# Shaping a minibinder against a bacterial MaoC-like protein

The starting design is an 80-residue helical minibinder, set against a bacterial MaoC-like domain-containing protein.

Target: MPSTTYSVGEVFTKTFEFNAQNVKQFAALAGDYSPLHHDEEFARNSRFGGLIVSGTHYSALMMGMVGSYLTERGTGLGLEFNFQFRRAVLANDQVTADWVIKKIEPASKLGGDLISLHGELRNSTGELCVMAESKSLVMPSERI

Starting design: GRPRLTMGFKSKSPELEEQVQDYVDQINDAESMEEAMELLNEMFDLIEDYLDENEDDIYVNASPDAYADAMYQIMQMFSQ

Computed backbone of the complex, before any changes:
């Protein structure tokens, strides 16, 4: 029997929508002042033809997915994330992010199991925009 | 002389690296901002097409930040 309630190959998915207002607000809160996220005229004259979502924005959303998922069946602690930004996301687009559990390793010294995940974020036409890897520690919930 | 575009570009594909350098050279020889920007857009289209077929090449940087930096450098080339 596995030592955790998670299994290799488990997939979780979420869809996100953007607009110019929430893209500008998030980028400002994250301290990302690139004109591609803020200046509509600058962005219109770029190859994208309009504002694009900041990498900080959809990275935070993908990280939040892992945190929320691993909290549902116990205690989850995010340890590492790696993101590769391969294609821009338009500020008026919809994206779908998927995470799959690739590996589960005992981490008895840390009191739990290490879960390795692979993540992908795709735009509304199915194009890969972000490739991600992560590691989290999961532990059973305990009463104190 | 005017500022020149510089890019540290790496890939598992020496052919892609050579193609990107050819674009950088053409951008640095461009006579107008419009010409330089068209070449930059073509270069990034090439990189994105490569990535669609080579998802495991982790060294390729096609991020919006890399594009924005190059745009900014081109603007500096023609600001005088």
């Amino acid at each position: 029997m596995p030592s955790t309630t998670y299994s290799v190959g488990e997939v979780f998915t979420k869809t996100f929508e953007f607009n110019a207002q929430n893209v500008k607000q998030f980028a400002a809160l994250a301290g990302d002042y690139s004109p591609l996220h803020h200046d509509e005229e600058f962005a219109r004259n770029s190859r994208f033809g309009g504002l694009i979502v900041s990498g900080t924005h959809y990275s935070a959303l993908m990280m939040g997915m892992v945190g929320s998922y691993l909290t549902e069946r116990g205690t989850g602690l995010g340890l590492e994330f790696n993101f590769q930004f391969r294609r821009a996301v338009l500020a008026n687009d919809q994206v779908t992010a998927d995470w799959v559990i690739k590996k589960i390793e005992p981490a008895s010294k840390l009191g739990g199991d290490l879960i390795s995940l692979h993540g992908e974020l795709r735009n509304s036409t199915g194009e890969l925009c972000v490739m991600a890897e992560s590691k989290s520690l999961v532990m059973p919930s305990e009463r104190i | 002389g005017r500022p020149r575009l510089t890019m540290g570009f790496k890939s598992k594909s020496p052919e892609l690296e050579e193609q990107v350098q050819d674009y950088v050279d053409q951008i640095n020889d461009a006579e107008s901002m419009e010409e330089a920007m068209e070449l930059l857009n073509e270069m990034f289209d090439l990189i994105e097409d490569y990535l669609d077929e080579n998802e495991d090449d982790i060294y390729v940087n096609a991020s919006p930040d890399a594009y924005a930096d190059a745009m900014y450098q081109i603007m500096q080339m023609f600001s005088q």

The binder's helix 2 offers acidic side chains to the target's Arg47 and Arg87. The following loop runs past target Gln84 and Arg86, and helix 3 lies across a largely nonpolar patch including target Leu36, Phe42 and Phe48.

All structures and effects here come from computer predictions, and none has been confirmed by experiment. Each round swaps binder residues in the template, the best design so far, and is judged against it.

## The helices beside target Arg47 and Phe42

What happens in round 1, with Phe44Asp in helix 2 and Ala62Thr in the loop?

Prediction: The pair underperforms in silico, and the template stays. Originally, Phe44 rests against target Arg47, while Ala62 grazes target Phe85 and Arg86. The variant cannot be placed reliably, so its contacts are unknown.

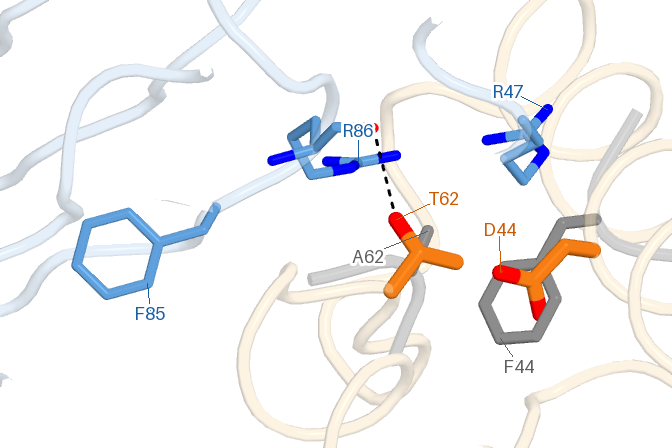
Phe44Asp and Ala62Thr near target Arg47, Phe85 and Arg86, with old side chains gray, new ones orange and target residues blue. Throughout, dashed lines are the polar contacts of just the one model drawn; the text follows the consensus of the predictions, so the two can differ.

What if Phe44Asp is paired with Met71Trp in helix 3?

Prediction: The effect is negative, and neither swap is kept. The template's Met71 lies against target Phe42 and Ser46, where tryptophan may be too bulky. The placement is again uncertain, however, and the loss of Phe44, shared with round 1, could also be responsible.

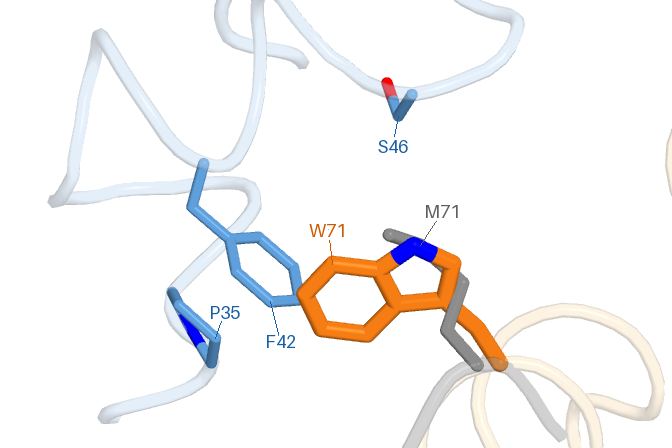
Met71Trp near target Pro35, Phe42 and Ser46, with the variant overlaid on the earlier design's pose.

## The stretch along target Arg86

How do Ile58Ser in the loop and Met75Lys in helix 3 fare?

Prediction: They outperform the template in silico and are carried forward. Ser58 still meets target Gln84, while Lys75 only brushes the target's Phe42, which methionine lay against. Backbone hydrogen bonding to target Arg86 shifts from binder Glu55 to Leu51 and Asp57. The loop may settle better, though neither swap can be credited alone.

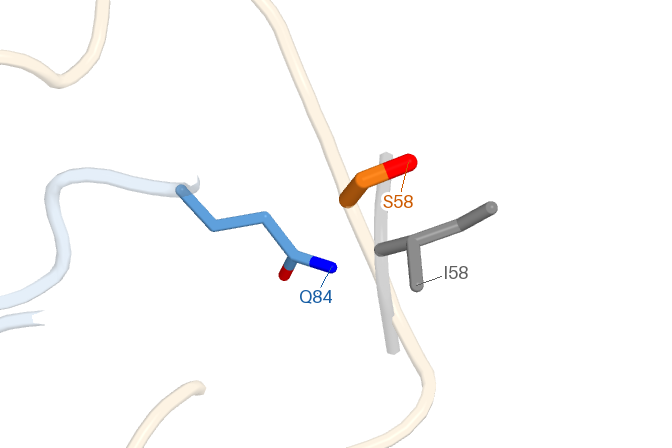
Ile58Ser beside target Gln84.

What comes of Glu48Gln in helix 2 and Glu55Pro in the loop?

Prediction: This design is expected to bind more tightly and becomes the template. Glu48 had salt bridges to target Arg47 and Arg87. Neutral Gln48 instead hydrogen-bonds to the target's Arg86 backbone and leans on Arg87.

Glu55 sat against target Leu128 and near the like-charged target Glu120, whereas Pro55 makes a backbone hydrogen bond to Arg86. The new bonds and reduced repulsion may together outweigh the lost salt bridges.

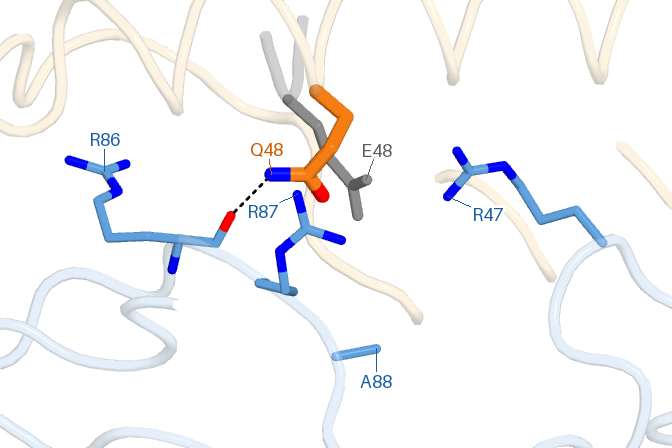
Glu48Gln among target Arg47, Arg86, Arg87 and Ala88.

Does Leu51Ile, alone in helix 2, make a difference?

Prediction: The swap is beneficial and is retained. Both side chains lie against target Arg86, and Ile51 also shows a backbone hydrogen bond to it. That bond comes and goes between models, so the fit of isoleucine's branched shape may matter more.

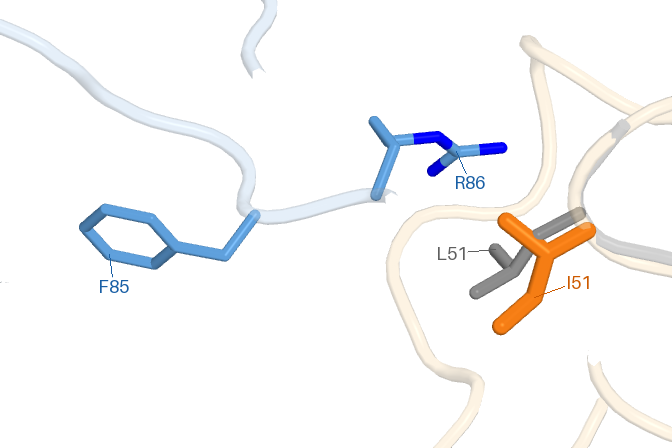
Leu51Ile beside target Phe85 and Arg86.

## Helix 1 and the flanks of the interface

What about Asp29Glu in helix 1 with Glu38Asp in helix 2?

Prediction: The pair is neutral, leaving the template as it is. Both swaps preserve charge, and neither position consistently reaches the target before or after.

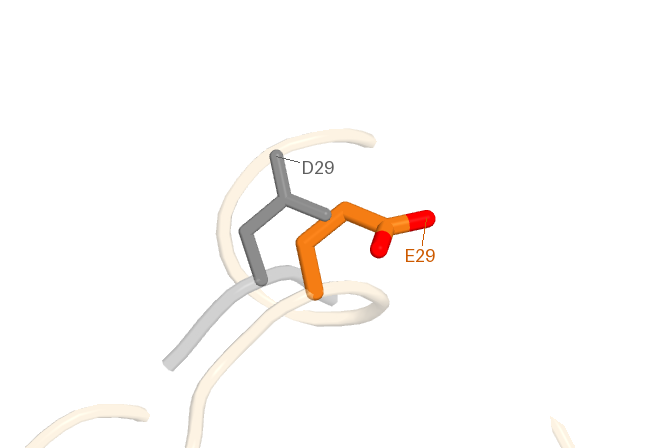
Asp29Glu, with no target residue close enough to draw.

What follows from Tyr59Ala in the loop and Tyr72Thr in helix 3?

Prediction: The effect is positive, and both swaps join the template. Neither tyrosine had a lasting hold on the target, nor does Ala59, and Thr72 just reaches target Phe42. Backbone bonding to target Arg86 moves from binder Ile51 and Asn54 to Pro55. These contacts do not clearly explain the gain.

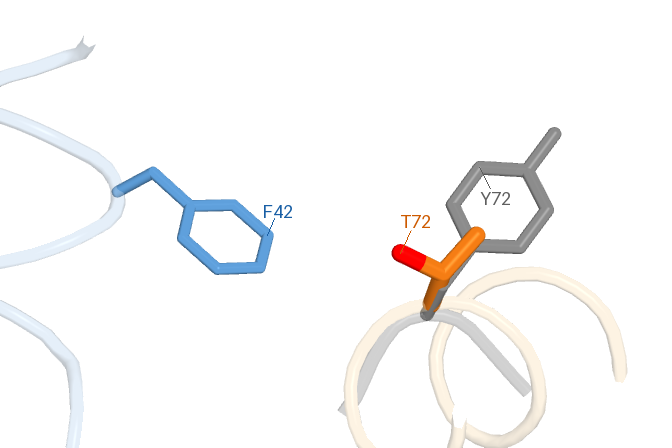
Tyr72Thr near target Phe42.

## Across the helical face and its loop

How does helix 3 respond to Tyr67Met and Ala68Phe?

Prediction: The variant is modelled to bind far more weakly and is dropped. Tyr67 lay against target Ser46, Arg47 and Phe48 and hydrogen-bonded to the Arg47 backbone. Met67 retains only the packing with Arg47.

Ala68 nestled against target Leu36 and Phe42, while Phe68 trades Leu36 for Pro35. Lost tyrosine contacts, added bulk or both may unseat the helix, despite new backbone bonds from the loop.

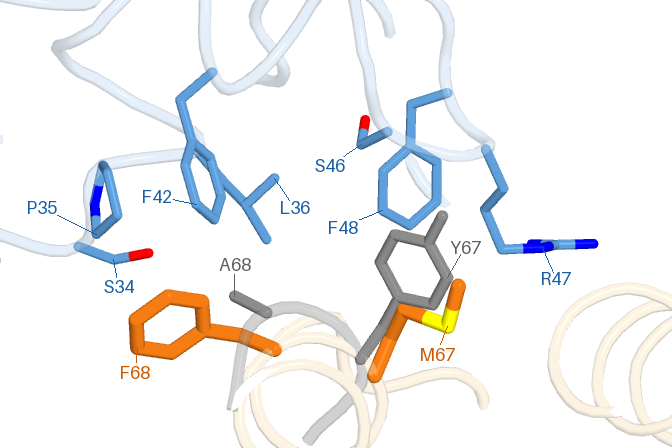
Tyr67Met and Ala68Phe among target Pro35, Leu36, Phe42, Ser46, Arg47 and Phe48.

What is the effect of Asp52Trp in helix 2 with Ser58His in the loop?

Prediction: It is strongly deleterious, so the template stands. Asp52's salt bridge to target Arg87 disappears, as does Ser58's light touch on target Gln84, and neither replacement finds a partner. Binder Gln48 and Ile51 also lose their hold on the target's Arg86–Arg87 stretch, suggesting that this whole edge loosens.

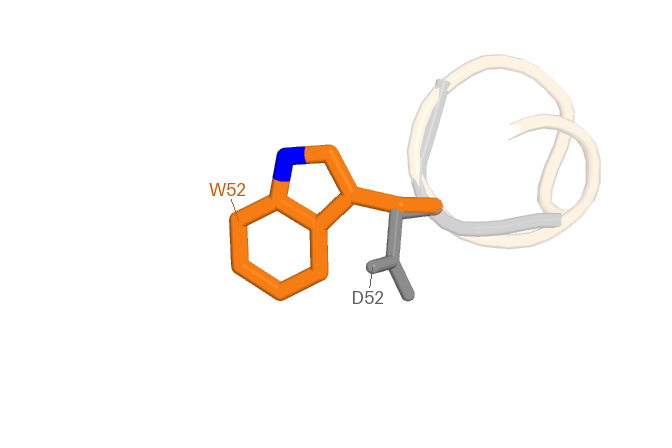
Asp52Trp, with the old binder overlaid on the new pose and no target residue close enough to draw.

Where do Phe44Val in helix 2 and Asp65Ala in helix 3 lead?

Prediction: They underperform in silico and are set aside. Ala65 removes a negative charge near target Asp32 but makes no contact of its own. Val44 still meets target Arg47, though it may cover the arginine less well than a flat aromatic ring.

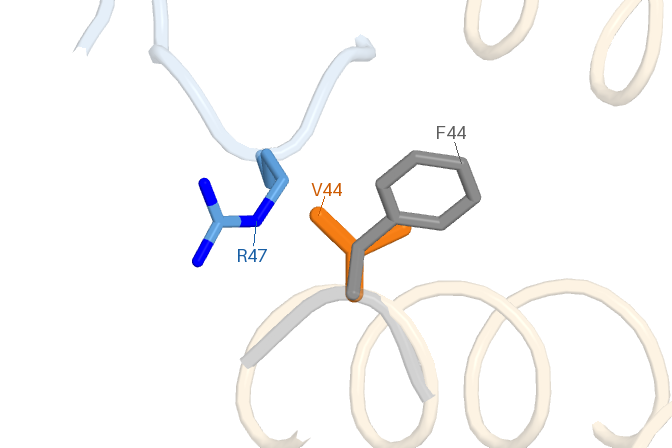
Phe44Val beside target Arg47.

And Asp56Glu in the loop with Asp65Leu in helix 3?

Prediction: The effect is negative, and both aspartates remain. Glu56 gives up a faint contact with target Gln84. Leu65 ends the like-charge pairing with target Asp32 and merely skims target Ser34. The contacts offer little explanation for the decline.

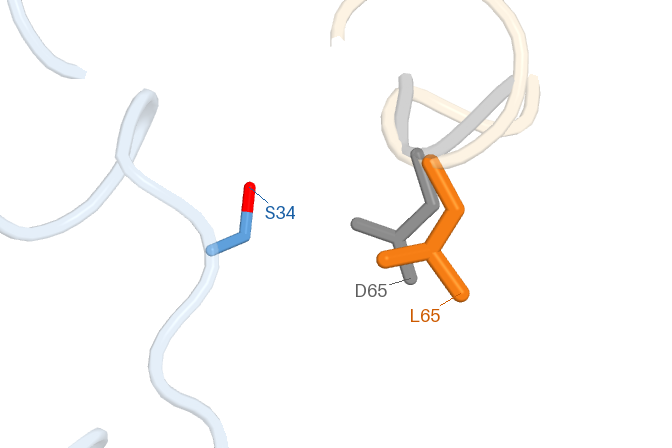
Asp65Leu near target Ser34.

What happens with Asp57Gly in the loop and Met71Leu in helix 3?

Prediction: The pair is strongly deleterious and is not adopted. Leu71 keeps methionine's partners, target Phe42 and Ser46. Gly57 loses the backbone hydrogen bond to target Arg86, only grazing it and Gln84. Glycine may make the loop too flexible, though a poorer fit of leucine cannot be excluded.

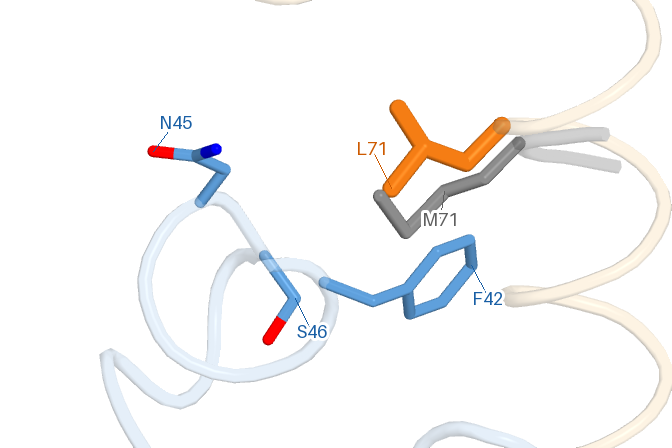
Met71Leu near target Phe42, Asn45 and Ser46.

How do Asn41Asp in helix 2 and Ala68Lys in helix 3 compare with the template?

Prediction: They underperform by a wide margin and are discarded. Asp41 sits closer against target Arg47 than asparagine did. Lys68 gains a salt bridge to target Asp32, a hydrogen bond to His37 and contact with Ser34, keeping Leu36 but leaving Phe42.

Meanwhile, binder Tyr67 loses its contact with target Ser46 and its bond to the Arg47 backbone. As with phenylalanine, a large residue at 68 may displace the helix, a cost that new contacts would not necessarily repay.

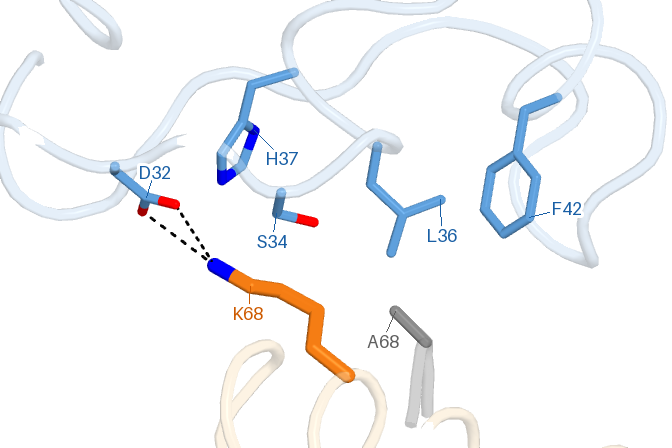
Ala68Lys among target Asp32, Ser34, Leu36, His37 and Phe42.

What do Asp65Arg and Tyr67Leu do in helix 3?

Prediction: Binding is expected to be weaker, and the template holds. Arg65 turns the like-charge pairing with target Asp32 into a salt bridge. Leu67 still meets target Arg47 and Phe48, but loses Ser46 and the hydrogen bond to the Arg47 backbone. Like methionine, leucine lacks tyrosine's ring and hydroxyl, which may outweigh the better charge match.

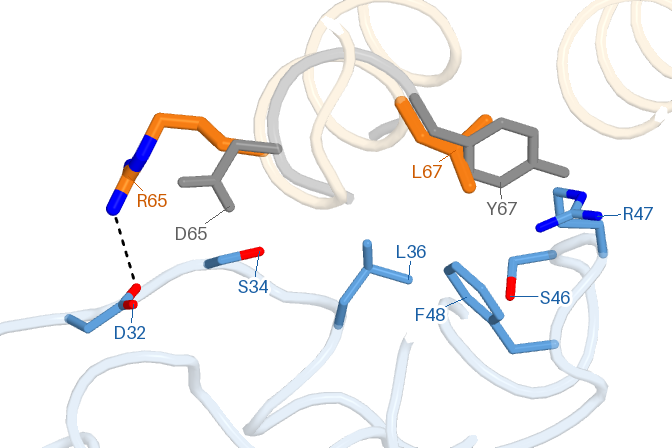
Asp65Arg and Tyr67Leu near target Asp32, Ser34, Leu36, Ser46, Arg47 and Phe48.

## Helix 2 and its neighbours

What does Ile51Ala do on its own?

Prediction: It is deleterious, so isoleucine stays. Ala51 makes a backbone hydrogen bond to target Arg86 but no longer has the side chain to lie along it. This suggests that nonpolar contact with the arginine's long stem matters more than that bond.

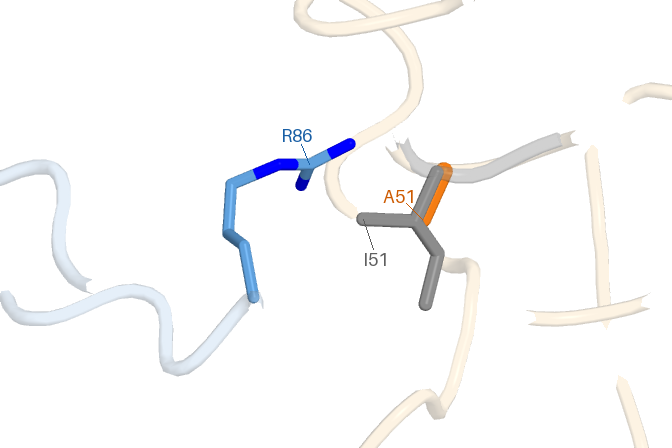
Ile51Ala beside target Arg86.

How does Ile51Leu fare alongside Met71Ser in helix 3?

Prediction: The effect is strongly negative, and neither is kept. Leu51 still rests on target Arg86, although round 5 favored isoleucine. Small, polar Ser71 loses target Ser46 and hardly reaches Phe42, so lost nonpolar contact probably adds to the cost.

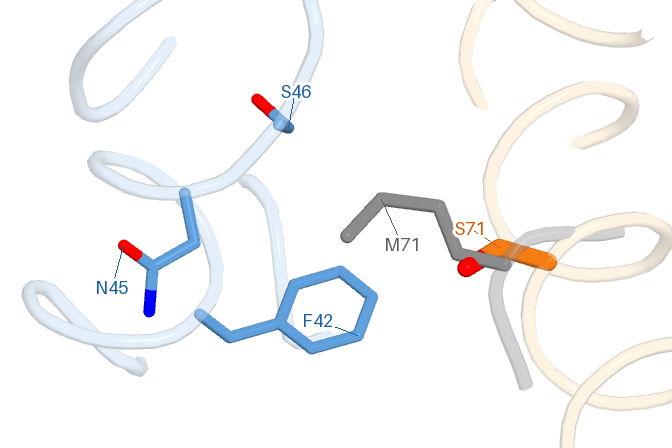
Met71Ser near target Phe42, Asn45 and Ser46.

What results from Asn41Gln in helix 2?

Prediction: The swap underperforms in silico and is left out. The longer Gln41 lies against target Arg47, which Asn41 only brushed. Backbone bonding to target Arg86 shifts from binder Pro55 to Ile51 and Asn54. The contacts give no clear reason for the loss.

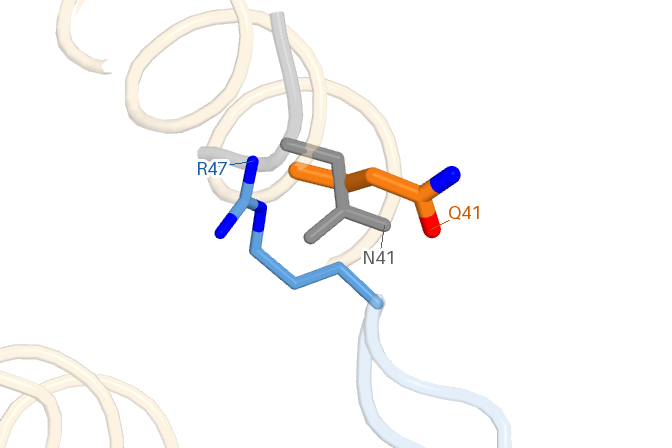
Asn41Gln beside target Arg47.

## The whole interface

The best design is the template from round 7, carrying Glu48Gln, Leu51Ile, Glu55Pro, Ile58Ser, Tyr59Ala, Tyr72Thr and Met75Lys. It is predicted to bind far more tightly than the start, with a confidently modelled interface.

Best design: GRPRLTMGFKSKSPELEEQVQDYVDQINDAESMEEAMELLNEMFDLIQDYIDENPDDSAVNASPDAYADAMTQIKQMFSQ

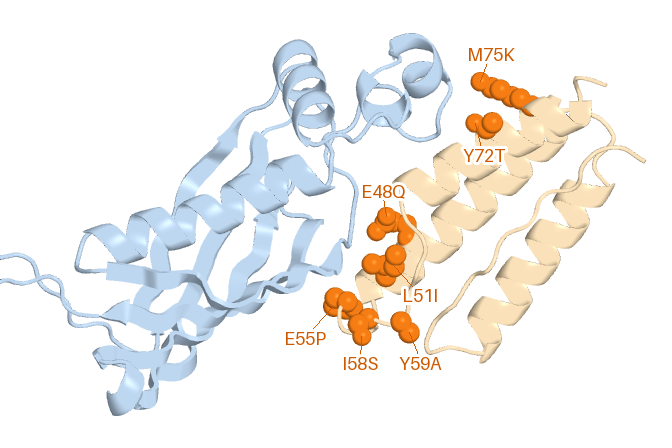
The final complex, with the target pale blue, the binder pale orange and side chains that differ from the start as orange spheres.

Around target Arg47, the predictions favor an aromatic Phe44, an acidic Asp45 for a salt bridge, and Tyr67 for both packing and a hydrogen bond. Along target Arg86 and Arg87, they favor a neutral, polar Gln48, a branched, nonpolar Ile51 and an acidic Asp52, with Pro55 and Asp57 supplying backbone bonds. On the target's nonpolar patch, they favor compact Pro64 against Phe48 and Ile52, small Ala68 against Leu36 and Phe42, and flexible Met71 against Phe42 and Ser46.

The predictions argue against shrinking binder position 51 or lengthening Asn41. Less firmly, since the swaps came in pairs, they discourage bulk at 68, glycine at 57, and replacing Phe44, Asp52, Tyr67 or Met71. Even Asp65, near the target's like-charged Asp32, is never replaced with a net gain. Overall, they favor preserving the close fit around the target's arginines and Phe42 over adding salt bridges at its expense.